A tryptophan on one of the target's helices was the most distinctive residue of this site, which also took in charged side chains, several strands and a loop containing a glycine. The target was a kinase from Bacillales, or possibly one domain of it, and the binder was an 85-residue helical minibinder. Every structure and outcome here was computed, and none was measured.

Target sequence: MNWNPGDIVRVAQRTGEYIAEVLEIHDSKLLVKVLAVTKFPTQGDLHSSYEVDVPLFHQRPALSYMEKFMTPVQGLIRYNGAIPDYKESVRQAMEREMEKLSKMAAWAERCLVELEKMHKEAFTNTK

Starting binder: SEEEERLMNEAFEALLEARIIAQEEDENPFQIFRVERISEKARDYLENGEIGKAIELLEEGKSIVKNPKVKDLLERTIKALKKLQ

In silico complex, binder last:
Amino acid sequence: MNWNPGDIVRVAQRTGEYIAEVLEIHDSKLLVKVLAVTKFPTQGDLHSSYEVDVPLFHQRPALSYMEKFMTPVQGLIRYNGAIPDYKESVRQAMEREMEKLSKMAAWAERCLVELEKMHKEAFTNTK
Amino acid sequence: SEEEERLMNEAFEALLEARIIAQEEDENPFQIFRVERISEKARDYLENGEIGKAIELLEEGKSIVKNPKVKDLLERTIKALKKLQ
Repeated sequence: MNWNPGDIVRVAQRTGEYIAEVLEIHDSKLLVKVLAVTKFPTQGDLHSSYEVDVPLFHQRPALSYMEKFMTPVQGLIRYNGAIPDYKESVRQAMEREMEKLSKMAAWAERCLVELEKMHKEAFTNTK
Repeated sequence: SEEEERLMNEAFEALLEARIIAQEEDENPFQIFRVERISEKARDYLENGEIGKAIELLEEGKSIVKNPKVKDLLERTIKALKKLQ
């Protein structure tokens, strides 16, 4: 796909996803400017996924409105829809991420309940 | 080459599309998360020239994901990458 300045794209940066405007075309990279957040970044340590007790478990913010970054020319998707309000896009992206995490937490708790029952049945502790 | 660039672009586009489709269509958050992680890690391998590792990861991912559109996208990615080897 050949890109031109002013093109609007969907693009990933690390674990976050954005609607962005193409500003400059370089040899193998594009300079893009963030307009909205479509997926809020995954929280926690990316190398220790699912680990809660890691020393570097900390917040991962989204890229800011109008923040510029370089991205490879490959793997962008042209965006033809309305450009969302940035602040509202952040709120919605965060809420979607929170909903997903809440469902995962509920599933894990249910699994723990069942395993605790099996453990109790299998290992009658009289000592 | 121009063909290699086309195949690599096809692979990267399919990986991003797979993430988007999973996010939009899957109700199971673990399926969504797996697709996001698979897509991101495959891109990292590809950006580092590790095509074989990307293929291996995507083959495993294809067997795990349930959404048929996502499966198709992973298969398309694998096919494009195998032509680059």

In the starting model, the binder's first helix ran past the target's Gln74, Gly75 and Ile77 and formed salt bridges with its Arg10 and Glu17. The second helix met the target's Lys39, Tyr50, Lys100, Lys103, Met104 and Trp107. Each variant below changed the binder and was compared with the current lead, meaning the best design up to that point.

## Variant 1: positions 23 and 37

Gln23 to His, together with Arg37 to Tyr, scored below the starting design. Gln23, in the first helix, had hydrogen-bonded to the target's Glu17, while Arg37, in the second, had only grazed the target's Leu46 and Ser49. The variant could not be placed reliably on the target, so neither its contacts nor the responsible replacement could be identified.

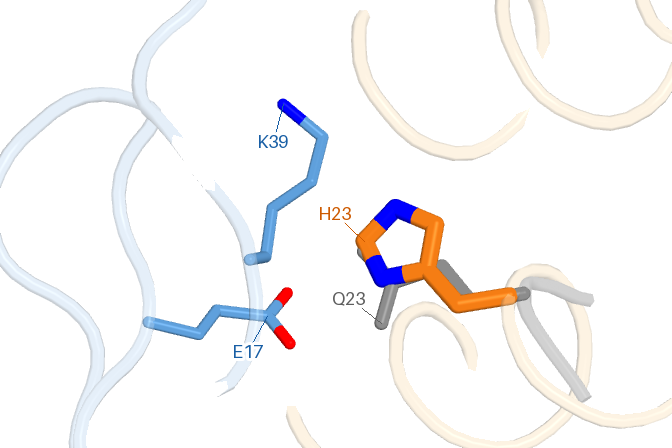
Gln23 to His near the target's Glu17 and Lys39, with the old side chain gray, the new one orange and target residues blue. These views use one predicted model apiece and draw its polar contacts as dashes; only those that persist from model to model count as bonds in the text.

## Variant 2: position 17

Changing the binder's Glu17 to Asp was predicted to impair binding. This first-helix glutamate had made only marginal contact with the target's Ile77, and the variant gave no trustworthy complex. Aspartate keeps the charge but is shorter and less favorable in helices, which may have mattered. The contacts alone did not explain the drop.

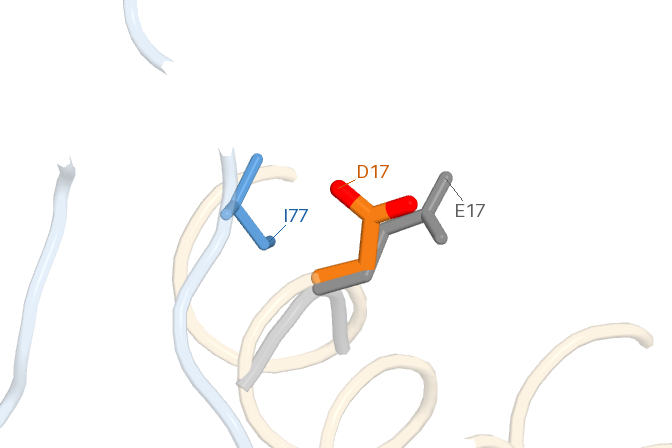
The binder's Glu17 to Asp, beside the target's Ile77.

## Variant 3: positions 19 and 36

With Arg19 to Val and Glu36 to Trp, the binder was predicted to bind much more weakly. Arg19 had formed a salt bridge with the target's Glu17. On the second helix, Glu36 had rested against the target's Lys39 and paired with its Lys100. Neither uncharged newcomer could keep a salt bridge, a plausible cost, although the modelled complex was too uncertain to show what happened.

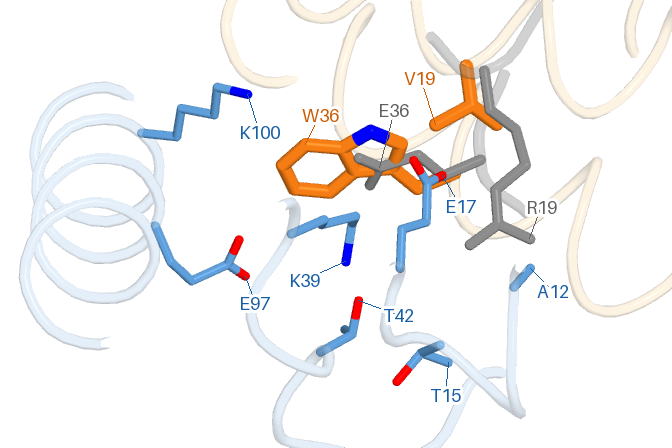
Arg19 to Val and Glu36 to Trp, with target residues including Glu17, Lys39 and Lys100.

## Variant 4: position 33

Phe33 to Tyr scored about level with the starting design, which remained the current lead. The phenylalanine, in the second helix, had leaned on the target's Tyr50, whereas the tyrosine held no consistent contact. That ring-to-ring contact therefore seemed to contribute little.

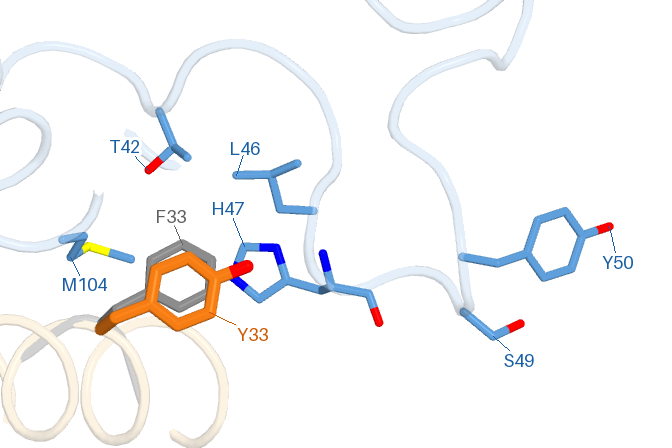
Phe33 to Tyr, with target residues including Ser49, Tyr50 and Met104.

## Variant 5: position 37

Arg37 to Met was predicted to weaken binding. Like the arginine, methionine only brushed the target's Leu46 and Ser49. Elsewhere, Phe33 shifted from the target's Tyr50 to Ser49, Arg19 gained a hydrogen bond to the backbone of the target's Arg14, and Glu36 gained a salt bridge with its Lys39. These changes offered no clear reason for the decline, and showed that added contacts need not mean a better prediction.

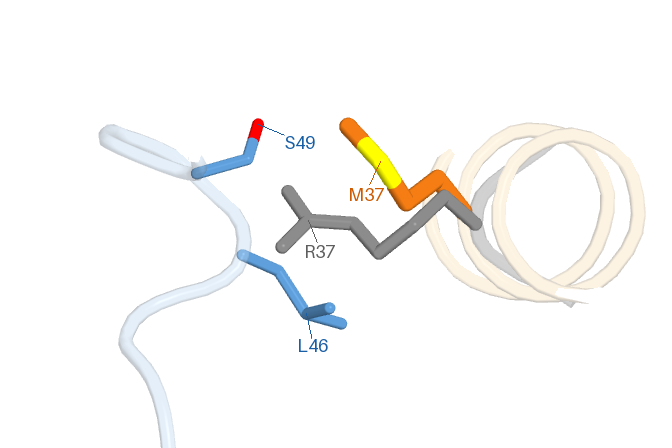
Arg37 to Met, near the target's Leu46 and Ser49.

## Variant 6: position 36

On its own, Glu36 to Trp scored far below the current lead. The glutamate had engaged the target's Lys39 and Lys100, and with tryptophan no dependable binding arrangement emerged. This replacement was thus enough to produce a drop like that of variant 3, leaving the effect of Val19 unknown. Lost charge, the bulk of the fused rings, or both could have been responsible.

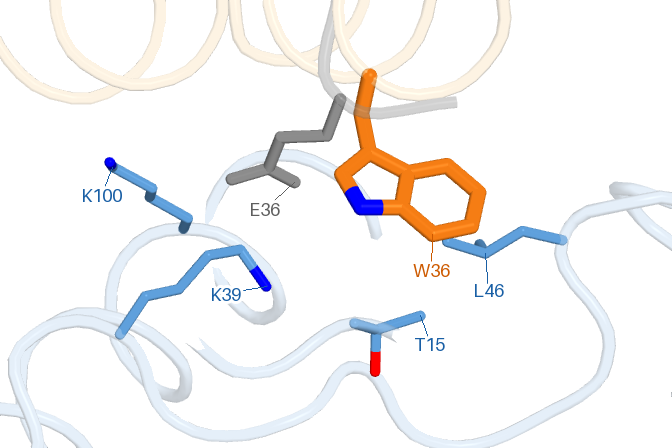
Glu36 to Trp, with the target's Thr15, Lys39, Leu46 and Lys100.

## Variant 7: positions 16 and 33

Leu16 to Phe, combined with Phe33 to Gln, was predicted to improve binding, and both were carried forward. Leu16, in the first helix, had reached only the target's Ile77. Phenylalanine kept that contact and spread across the target's Arg10, Val11, Ala12 and Glu17. Gln33 just skimmed the target's Tyr50 and Met104.

A flat ring suits a surface made of small hydrophobic residues and the carbon stems of charged ones. Phe16 was therefore the likelier source of the gain, though it was not tested alone.

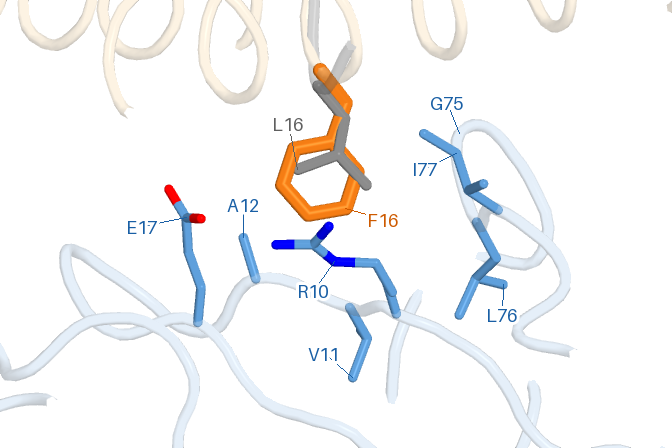
Leu16 to Phe, with target residues including Arg10, Val11, Ala12, Glu17 and Ile77.

## Variant 8: positions 36 and 37

Predicted binding hardly moved with Glu36 to Gln and Arg37 to His, and neither was kept. Gln36 traded the contacts with the target's Lys39 and Lys100 for a hydrogen bond to its Thr42. In the current lead, Arg37 had hydrogen-bonded to the target's Ser49 and Leu46 backbone, but histidine found no lasting partner. Gln23 gained contact with the target's Lys39. Apparently the Lys100 salt bridge was dispensable here, making bulk or shape a likelier problem for Trp36.

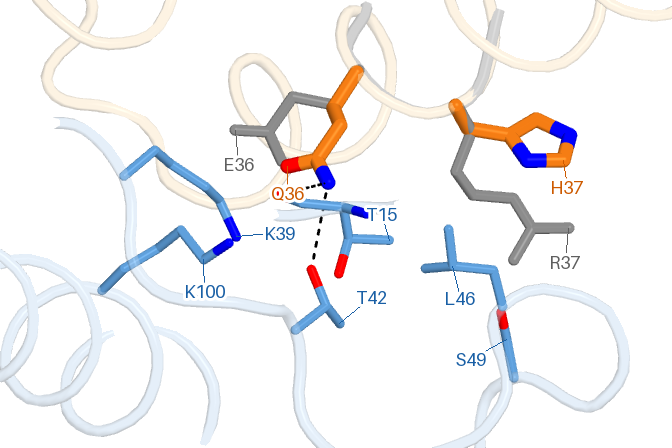
Glu36 to Gln and Arg37 to His, with target residues including Lys39, Thr42, Ser49 and Lys100.

## Variant 9: position 40

The Glu40 to Asp variant was predicted to bind more weakly. Both versions of this second-helix residue lay at the fringe of the target's Arg14 and Thr15. Farther away, Gln33 settled against the target's Met104, but Glu13 lost contact with the target's Gly75 and Arg43 lost a hydrogen bond to the Gln74 backbone. The cost may have been indirect, perhaps through aspartate's poorer fit in a helix.

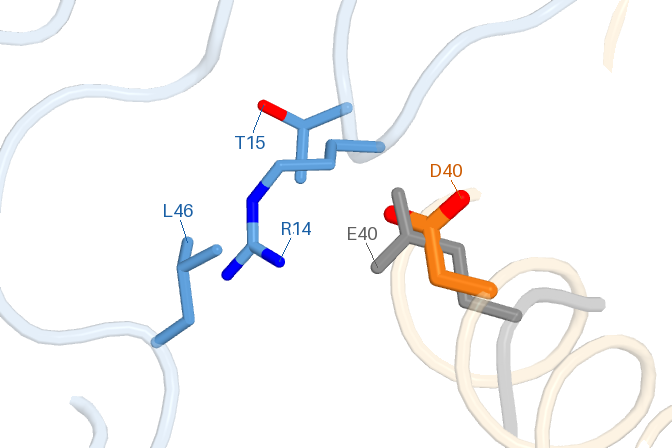
Glu40 to Asp, near the target's Arg14, Thr15 and Leu46.

## Variant 10: position 30

Phe30 to Ile was predicted to impair binding severely. Near the start of the second helix, phenylalanine had covered both Met104 and Trp107 of the target. Isoleucine retained only Trp107, and a new contact between Gln33 and Met104 did not compensate. Since both side chains are hydrophobic, the ring's reach and flat face probably made the difference.

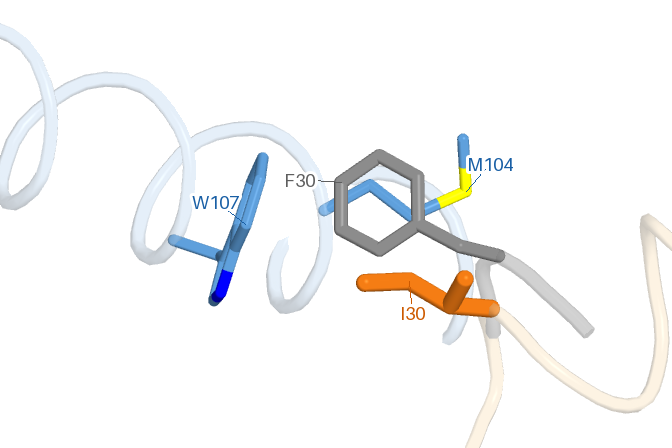
Phe30 to Ile, against the target's Met104 and Trp107.

## Variant 11: positions 12 and 32

Phe12 to Leu plus Ile32 to Asn scored much the same as the current lead, and the pair was not retained. In the first helix, leucine preserved the contact with the target's Gln74. In the second, asparagine gave up isoleucine's contact with the target's Lys100. New hydrogen bonds linked Glu5 to the target's Gln74 and Arg19 to its Arg14, while Gln23 met its Lys39. Both positions looked tolerant, although opposing effects could have cancelled.

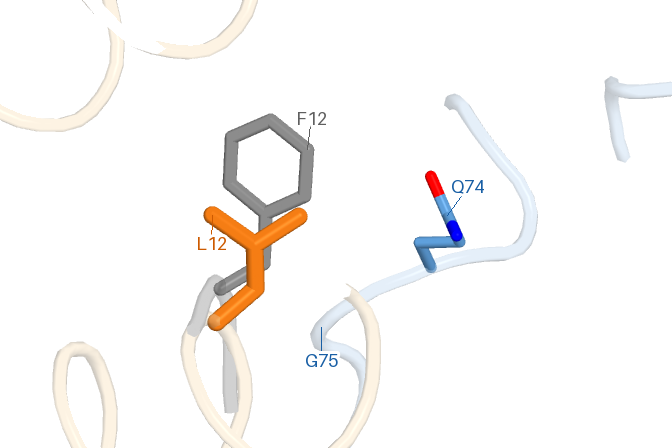
Phe12 to Leu, beside the target's Gln74 and Gly75.

## Variant 12: positions 16 and 29

Phe16 to Trp with Pro29 to Phe scored well below the current lead, a large drop. Tryptophan touched the same target residues as Phe16 had. At the start of the second helix, Phe29 kept proline's contacts with the target's Lys103 and Met104 but lost Lys100.

Glu24's salt bridge to the target's Arg10 disappeared, and Arg19 came close to that same positive charge. Gln23 and Glu13 also lost their contacts, while Phe12 and Gln33 gained new ones. The larger rings may have shifted the binder, but the blame could not be divided.

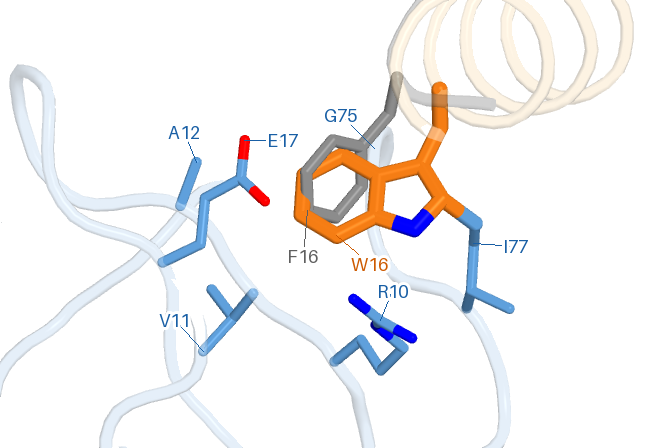
Phe16 to Trp, with target residues including Arg10, Val11, Ala12, Glu17 and Ile77.

## Variant 13: positions 23 and 36

A binder carrying Gln23 to Tyr and Glu36 to Tyr was predicted to bind more tightly and became the current lead. Tyr23 left the target's Glu17 to lie against its Lys39 and Arg96 and hydrogen-bond to its Glu97. Tyr36 gave up the Lys100 salt bridge, stayed against Lys39, and both touched and hydrogen-bonded to the target's Glu17. The binder's Glu27 backbone also gained a bond to the target's Lys103.

Tyrosine plausibly suited this charged patch because its ring can rest on lysine or arginine stems while its hydroxyl bonds to a carboxylate. Tryptophan at 36 was bulkier and lacked that hydroxyl. The gain belonged to the pair, as neither tyrosine was tested alone.

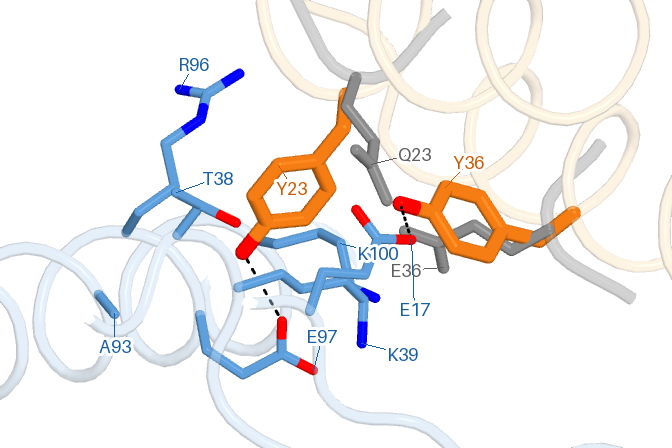
Gln23 to Tyr and Glu36 to Tyr, with target residues including Glu17, Lys39, Arg96 and Glu97.

## Variant 14: position 13

Glu13 to Gln scored above the current lead and was carried forward. This first-helix residue still lay against the target's Gly75 and now also hydrogen-bonded to the Leu76 backbone, although the binder's Glu17 lost contact with the target's Ile77. Glutamine has glutamate's length but is neutral and can donate hydrogen bonds, which probably suited the loop's backbone better.

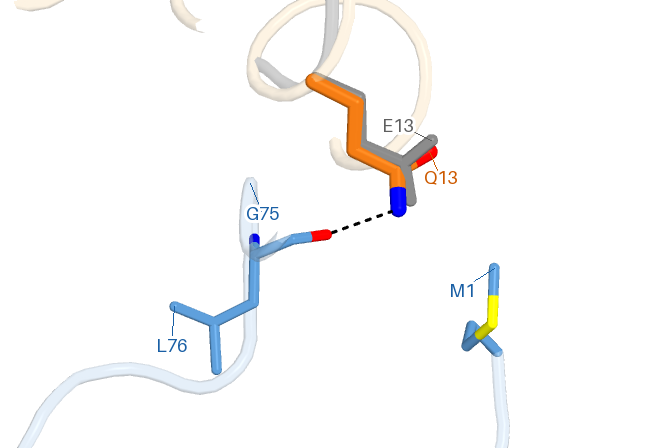
Glu13 to Gln, with the target's Met1, Gly75 and Leu76.

## Variant 15: positions 9 and 29

Asn9 to Gln alongside Pro29 to Lys was predicted to weaken binding sharply. Asn9, in the first helix, had hydrogen-bonded to the target's Gly75 backbone, and Pro29 had nestled against its Lys100, Lys103 and Met104. The variant's placement was unreliable. A longer amide might have overshot the loop, or Lys29 might have been repelled by the target's lysines, but these explanations were not separated.

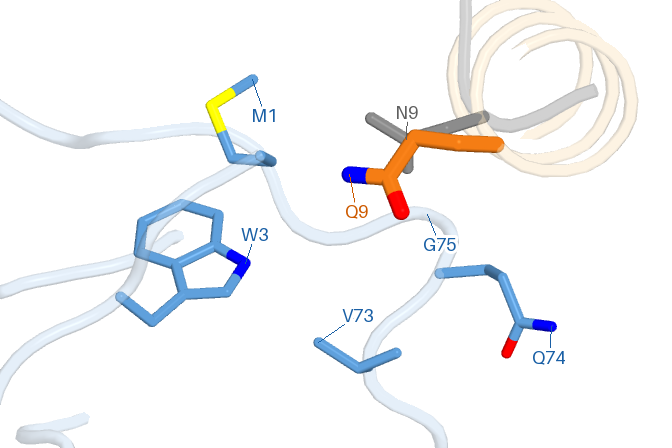
Asn9 to Gln, with target residues including Val73, Gln74 and Gly75.

## Variant 16: positions 13 and 20

Gln13 to Ser and Ile20 to Asp together scored far below the current lead. Gln13 had engaged the target's Gly75 and Leu76, and Ile20, farther along the same helix, had lain against its Arg10. No credible complex was obtained. Serine may have been too short to reach the loop, while aspartate removed a hydrophobic surface and put negative charge near the target's Glu17. Either could have contributed.

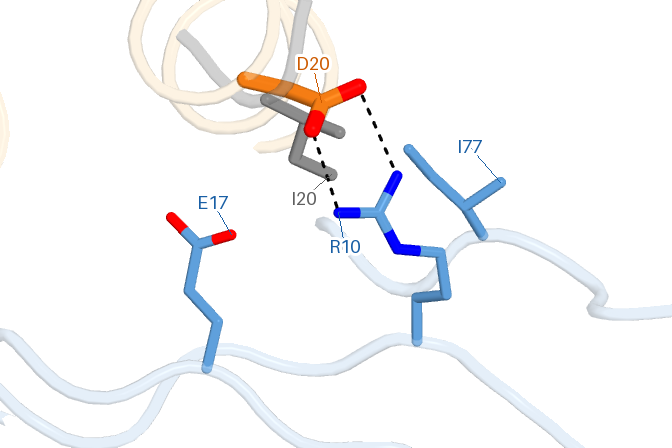
Ile20 to Asp, with the target's Arg10, Glu17 and Ile77.

## What the predictions favored

The best design was variant 14, carrying Glu13 to Gln, Leu16 to Phe, Gln23 to Tyr, Phe33 to Gln and Glu36 to Tyr. It scored far above the start, with a confidently modelled interface.

Final binder: SEEEERLMNEAFQALFEARIIAYEEDENPFQIQRVYRISEKARDYLENGEIGKAIELLEEGKSIVKNPKVKDLLERTIKALKKLQ

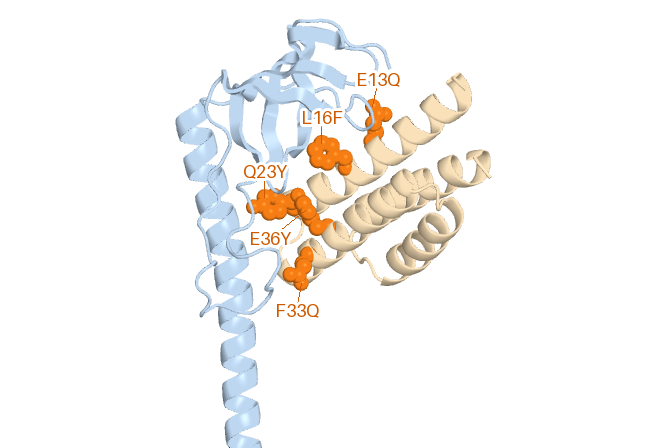
The final complex, with the target pale blue, the binder pale orange and side chains that differ from the start as orange spheres.

The predictions favored aromatic side chains matched to each patch: binder Phe30 across the target's Met104 and Trp107, Phe16 over its Val11, Ala12 and Ile77, and tyrosines at 23 and 36 among its Glu17, Lys39, Arg96 and Glu97. Along the target's Gly75 and Leu76 backbone, they favored neutral amides, Asn9 and Gln13. Compact Pro29, hydrophobic Ile20 and the salt bridges from Arg19 and Glu24 persisted in the best model, though none was tested alone. Positions 12, 32 and 33 appeared more forgiving.

As single replacements, the predictions disfavored Ile30 and Trp36 strongly, and also Met37 and aspartate at binder positions 17 or 40. Trp16, Phe29, Lys29 and Asp20 appeared only in poorly scoring pairs, so the case against each was less certain. Overall, the modelled site favored rings of the right size and well-placed hydrogen bonds over added bulk.